# Fitting a minibinder to a nucleotidyltransferase surface

How does a binder grip a surface that is part greasy and part charged? The target here, a nucleotidyltransferase family protein from a Planctomycetota bacterium, offers a largely helical site where alanine, valine and threonine lie among arginines and acidic residues. Covering nonpolar atoms is generally favorable, but polar groups stripped of water need new partners. All structures and binding outcomes here were computed by a prediction model, and none was measured.

Target sequence: MPQFATLLTDVPVDERGFRSVLLATARTALGGGIVQGGLSATHSYGDADTDQRVRDIRVFVRPANTAPRAALTELEKHGFKPVTALEFHCDHDRDSQEDAWALLGLYADELRGWVMTHYLDYDEAAARCGGGEGLLRAPIGSHKHPGVLIAASTLKLLTP

Starting minibinder, 84 residues: MSAEDRAFDEATFQAYLKVLRVFREFNKRGRPLLTPEARAAVERALAGSPPEVRALLLANFSSLAHVYSQPKRADRLFAALDRQ

The predicted pose of the binder on its target:
């Protein structure tokens, strides 16, 4: 399951508590359960008609220093020093990516920070936002998919 | 996963349902959730919850109030309450 996006925040996040609230949210909103194991929160949910798991999203709580150095350097130039990385992983399909964005958007509203992703580049994000405010260039992906850093406040312009 | 972790997760879920009941009552009466009144109602509803669970839910109050203020998601998000 590939990494989709990371919220880099200067707010300390308690992993146990974060996982527990995320699981409660999944049980109420998505009908999913938990997949036991690891230091990460995972939720899964099924199609209501078939009672089968349709999508899987995993969220890992890690120290910010596990993020790519290029991203951390660029944020430091911008006066921001994150302490926590919330890594969102999901399958490649559109529905899983949309759910990951929705969960990320919930936590970006509560936590200050920047979102790192290689599923958009800077120019694509700037076109959608109507400009470059709240966007930083960072070589966090490949030369074909270089990626972008997005302020949490700007993320609302890119999510459904 | 340890029995302690399962008990913590279950207590969190039960407290989460108490928060949802408060939010549903506010929504039914057209009252906004991102207000001191709604927070106070949640604090009262969580008085019987374990202290660490109560603190956790209150730390997440703004996030949850924001989500449950969105009308197009309210019916699905309250579904767990109807199963109780």

In the starting model, binder helix 1 ran along the target helix spanning R16 to A29. Binder helix 3 reached target V21, L106 and E110, and helix 4 met target T28 and A29. Each round altered the working design, meaning the best one so far. Swaps always refer to binder positions.

## Contacts along the target helix

The binder with D to E at position 5 was a weaker predicted hit than the starting design. On helix 1, binder D5 had formed a salt bridge with target R16. Glutamate keeps the charge and adds a carbon, so reach may have mattered, but the variant could not be placed reliably enough to tell.

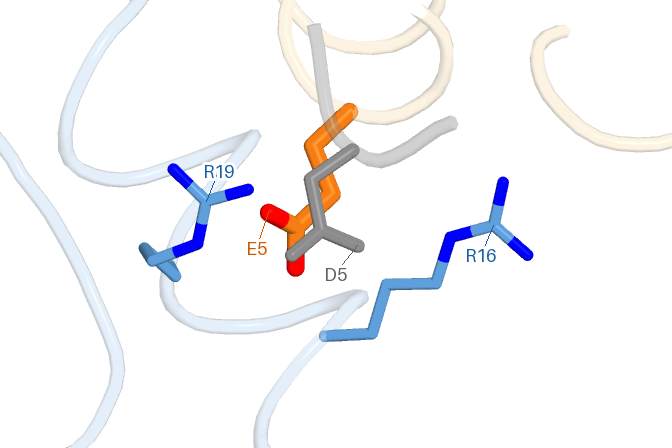
D to E at position 5 near target R16 and R19, with the old side chain gray, the new one orange and target residues blue. Only one of the repeated predictions is pictured each time, with dashes for its possible hydrogen bonds; a bond that most other predictions lack is treated as absent in the text.

With L to A at position 77, binding was expected to increase greatly, and this became the working design. On helix 4, the leucine had rested against target A29. The alanine met target T28 instead, while binder R76 took up the contact with A29. A smaller side chain probably let the helix settle more comfortably.

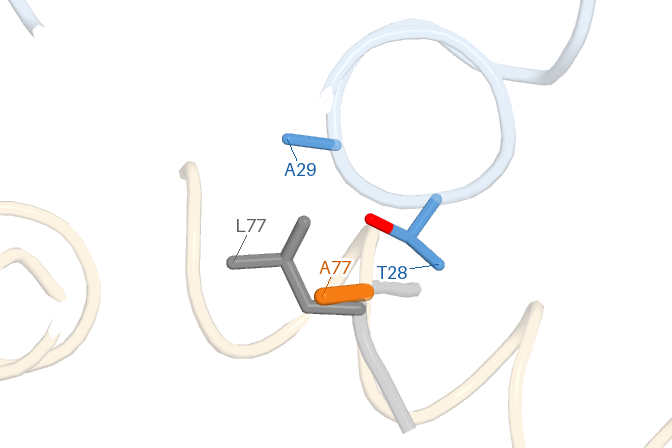
L to A at position 77, with target T28 and A29.

Swapping N to G at position 60 gave a predicted regression. The helix 3 asparagine had touched target V21, whereas glycine held no lasting contact, and binder S63 stopped packing against target E110. Removing the side chain may have both left a gap and loosened the helix.

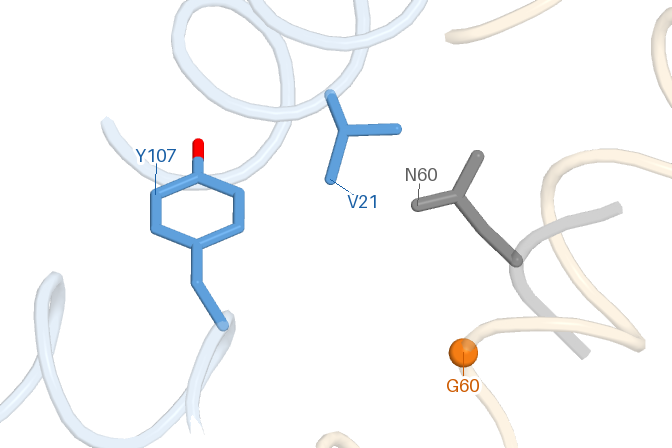
N to G at position 60, with target V21 and Y107.

The binder with A to N at position 77 was modelled as a weaker hit. Asparagine only grazed target T28, and the salt bridge from binder E52 to target R16 disappeared. Alanine had now outranked both a larger nonpolar residue and a larger polar one, suggesting that room here was limited.

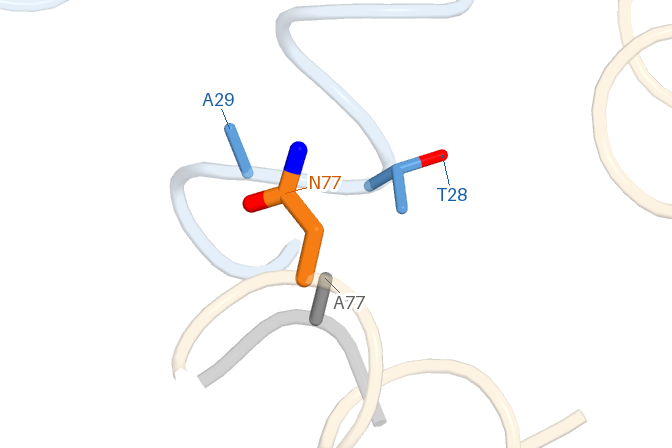
A to N at position 77, with target T28 and A29.

After E to W at position 52, binding was expected to decrease. The helix 3 glutamate had paired with target R16, and tryptophan found no stable partner. New salt bridges, from binder E4 to target R16 and binder D5 to target R19, apparently did not compensate.

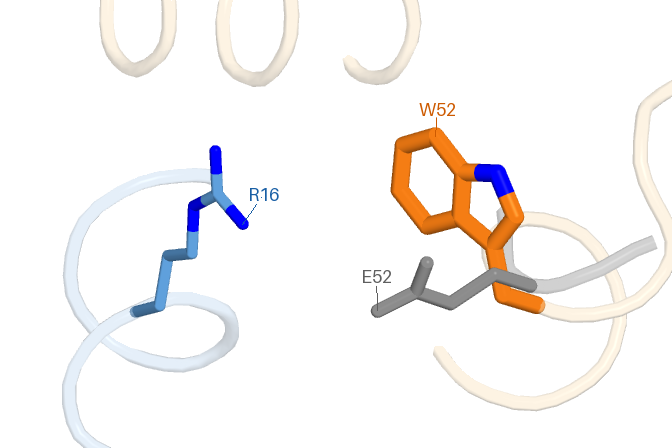
E to W at position 52, with target R16.

## The binding face of helix 1

The swap of F to H at position 13 was a computed step backward. Phenylalanine had lain across target A24 and R27. Histidine stayed against R27 and hydrogen-bonded to it but lost A24, which suggests that covering the small nonpolar patch was worth more than the new bond.

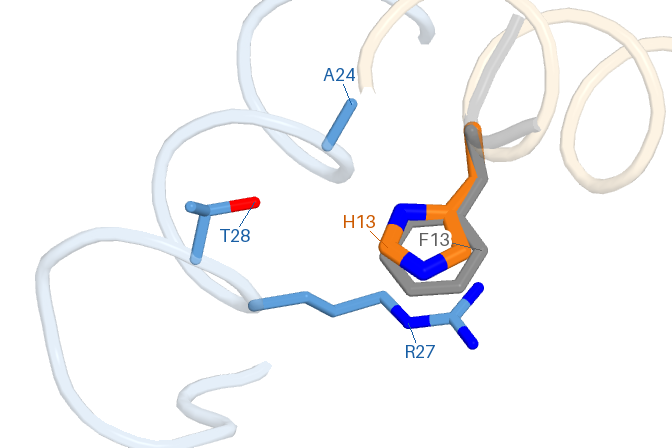
F to H at position 13, with target A24, R27 and T28.

The binder with L to Q at position 20 was a far weaker predicted hit. Like leucine, glutamine sat against target T28, and it added a hydrogen bond. Binder F13 also reached T28, while binder R76 left target A29. These contacts do not readily explain so large a drop, though burying an amide may have cost more than its bond repaid.

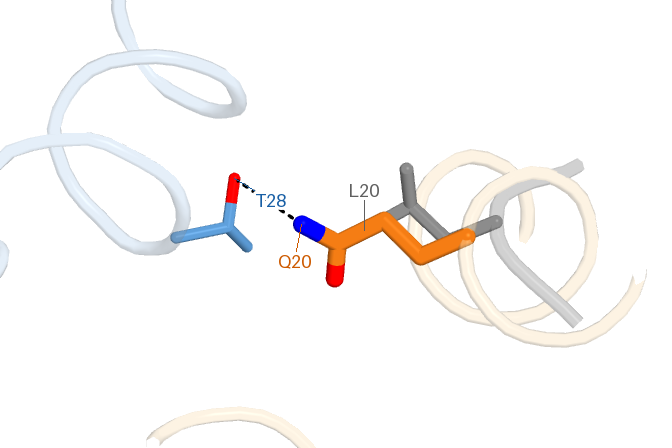
L to Q at position 20, with target T28.

With D to Q at position 9 and Y to W at position 16 together, binding was expected to fall sharply. Binder D9 had made a salt bridge to target R19 and a hydrogen bond to target S20. Binder Y16 had covered target A24, T25 and T28, hydrogen-bonding to T25. No trustworthy arrangement emerged for the variant, and the lost charge, the bulkier ring or both could have been responsible.

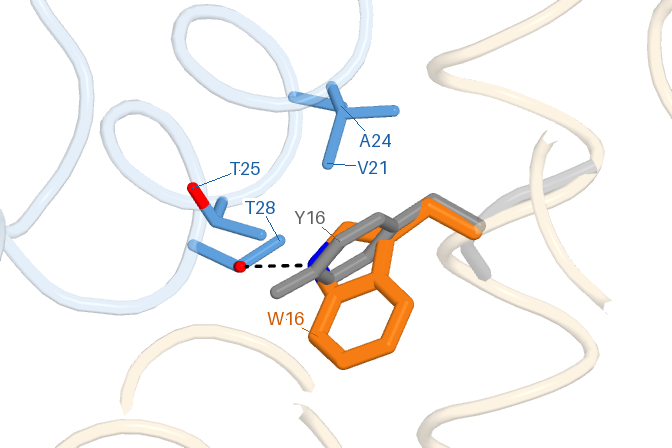
Y to W at position 16, with target V21, A24, T25 and T28.

Changing F to R at position 8 brought a large predicted regression. The ring had leaned on target R16 and S20, and without it the binder's placement became uncertain. A positive side chain would plausibly be unwelcome so near target R16 and R19.

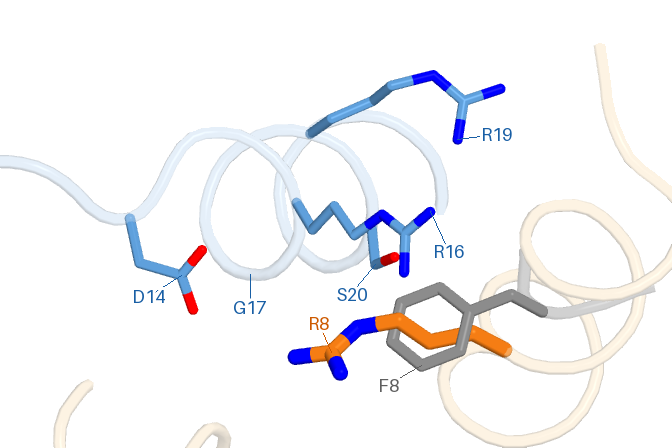
F to R at position 8, with target D14, R16, G17, R19 and S20.

The binder with F to Y at position 8 and F to I at position 13 was modelled as a much weaker hit. The original rings had covered target R16 and S20, and target A24 and R27, respectively. One swap added a hydroxyl and the other replaced a flat ring with a shorter, branched group. The model gave no dependable complex, and this round alone could not separate the effects.

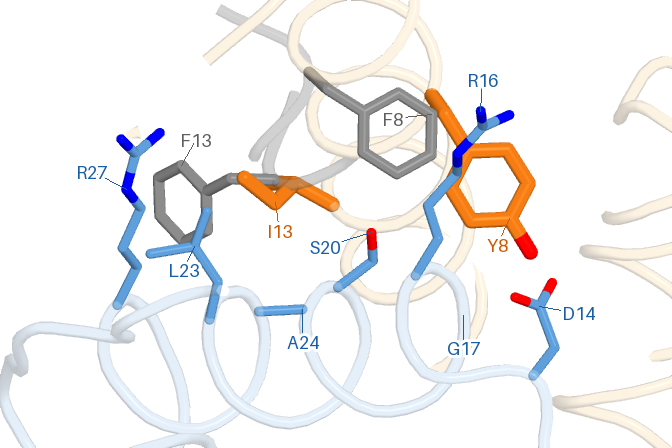
F to Y at position 8 and F to I at position 13, with target residues including R16, S20, A24 and R27.

With F to W at position 8, binding was expected to drop steeply. Tryptophan is aromatic too, but its double ring may have been too large for the space beside target R16 and S20. Its contacts could not be established with confidence.

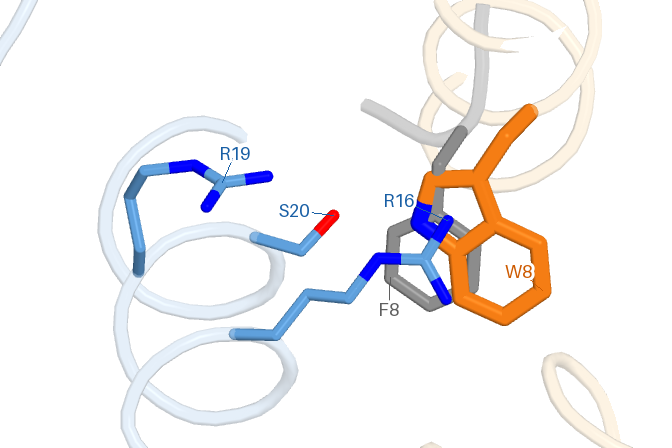
F to W at position 8, laid onto the earlier design's pose, with target R16, R19 and S20.

## Helix 4 and the acidic patch

Swapping R to Y at position 73 gave a predicted improvement and was carried into the working design. Arginine had touched target A102. Tyrosine kept that contact, spread onto target A29 and L30, and hydrogen-bonded to target D99 and the backbone of target E98. Binder K72 also gained a salt bridge with D99. A nonpolar ring with a polar tip seems well suited to this boundary between greasy and acidic surface.

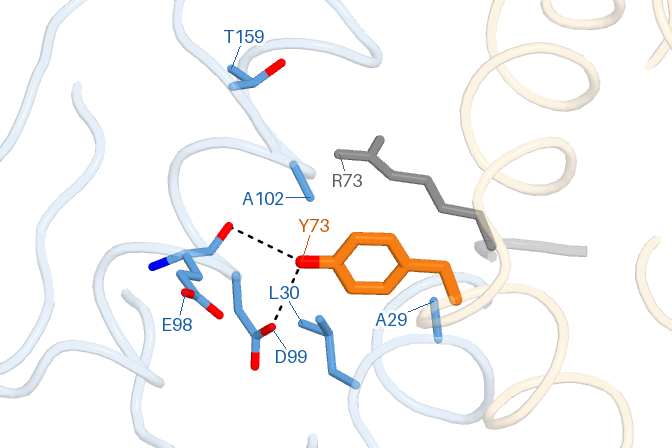
R to Y at position 73, with target A29, L30, E98, D99, A102 and T159.

## The binder's N-terminal end

The binder with E to W at position 4 was a predicted hit comparable to the working design, and the swap was not kept. This helix 1 glutamate had only brushed target R16, and tryptophan made no persistent contact. A large ring probably offers little without a surface to cover.

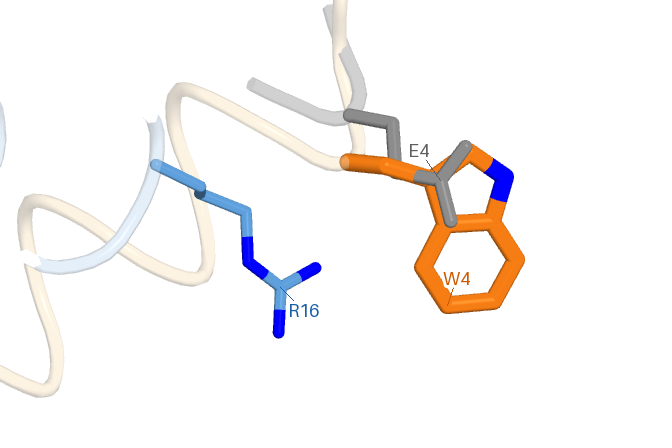
E to W at position 4, with target R16.

After E to Q at position 10, binding was expected to stay about level, so glutamate remained. Its salt bridge from helix 1 to target R27 dwindled to a faint touch with glutamine. Elsewhere, binder H66 met target K156, binder Y73 engaged target D99 more fully, and binder S63 lost a hydrogen bond to target E110. Either the bridge was worth little or these shifts offset its loss.

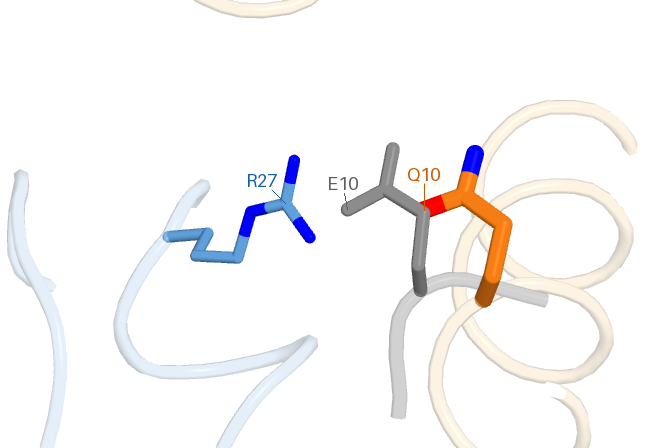
E to Q at position 10, with target R27.

Swapping M to Q at position 1 made essentially no predicted difference and was set aside. Both residues, in the loop at the binder's tip, merely skimmed target R19. Binder H66 again gained target K156 and binder S63 lost a hydrogen bond to target E110, with no evident net effect.

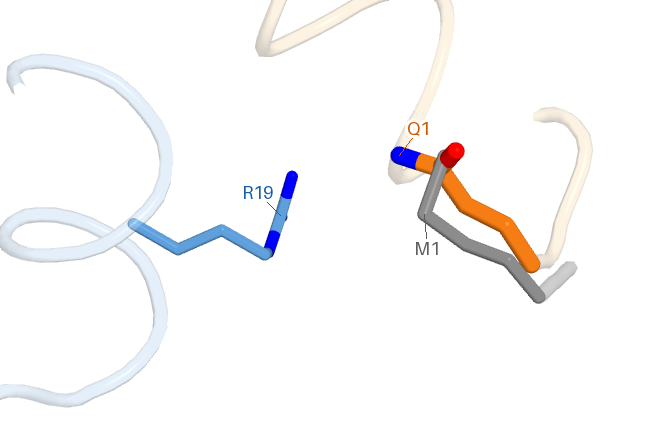
M to Q at position 1, with target R19.

The binder with F to Y at position 8 alone was modelled as a comparable hit, and phenylalanine stayed. Tyrosine covered target R16 and S20 just as phenylalanine had. This points to isoleucine at position 13 as the likelier problem in the earlier pair, although the working design had since changed at position 73.

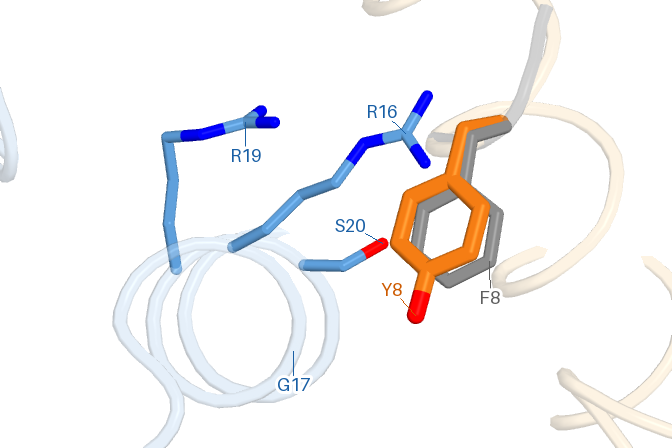
F to Y at position 8, with target R16, G17, R19 and S20.

## Helix 3 and the surface around target L106

With S to H at position 63, binding was expected to hold roughly steady, and serine was retained. Serine had touched target L106 and hydrogen-bonded to its backbone and to target E110. Histidine traded those bonds for packing across target L106, Y107 and E110. Binder H66 gained a hydrogen bond to target D109 and binder Y73 reached L106, but binder K72 and Y73 lost polar links to the acidic patch at target E98 and D99. The gains and losses seem to have cancelled.

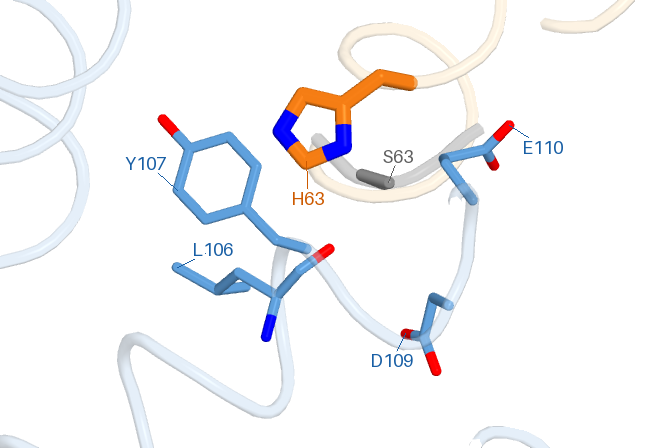
S to H at position 63, with target L106, Y107, D109 and E110.

Combining A to R at position 59 with N to F at position 60 gave a predicted improvement, and both entered the working design. Arginine lay against target E110, which alanine had scarcely reached. Where asparagine had met only target V21, phenylalanine contacted target F18, V21, L106, Y107 and E110. Binder H66 also gained target K156, while binder S63 lost a hydrogen bond to E110. Filling a largely nonpolar patch is a plausible explanation, but neither swap was tested alone.

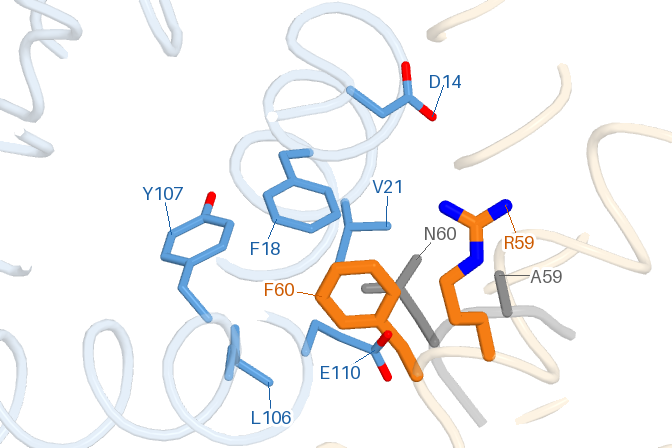
A to R at position 59 and N to F at position 60, with target D14, F18, V21, L106, Y107 and E110.

## What this target wants

The best design carried L to A at position 77, R to Y at 73, A to R at 59 and N to F at 60. Its predicted binding was far better than that of the start, and its interface was modelled with confidence.

Final sequence: MSAEDRAFDEATFQAYLKVLRVFREFNKRGRPLLTPEARAAVERALAGSPPEVRALLLRFFSSLAHVYSQPKYADRAFAALDRQ

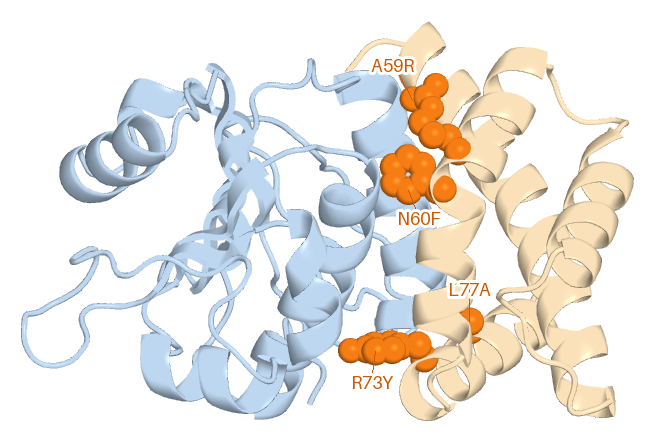
The whole final complex, with the target pale blue, the binder pale orange and side chains that differ from the start as orange spheres.

On binder helix 1, the predictions favor a largely nonpolar face: phenylalanine or tyrosine at position 8, phenylalanine at 13 and leucine at 20. Binder D9 and Y16 supplied polar contacts to target R19, S20 and T25 and look worth keeping, though they were changed only as a pair.

On helix 3, they favor arginine at 59 together with phenylalanine at 60, whose ring reached from target V21 to Y107. On helix 4, they favor tyrosine at 73, spanning nonpolar and acidic surface, and a small alanine at 77. Binder D5 and E52 also outranked their replacements, although their salt bridges to target R16 were not among the final contacts. Positions 1, 4, 10 and 63 each tolerated the swap tried there.

The predictions argue against positive charge or a double ring at binder position 8, glycine at 60 and extra bulk at 77. They also disfavor giving up the nonpolar side chains at 13 and 20, even in exchange for a new hydrogen bond.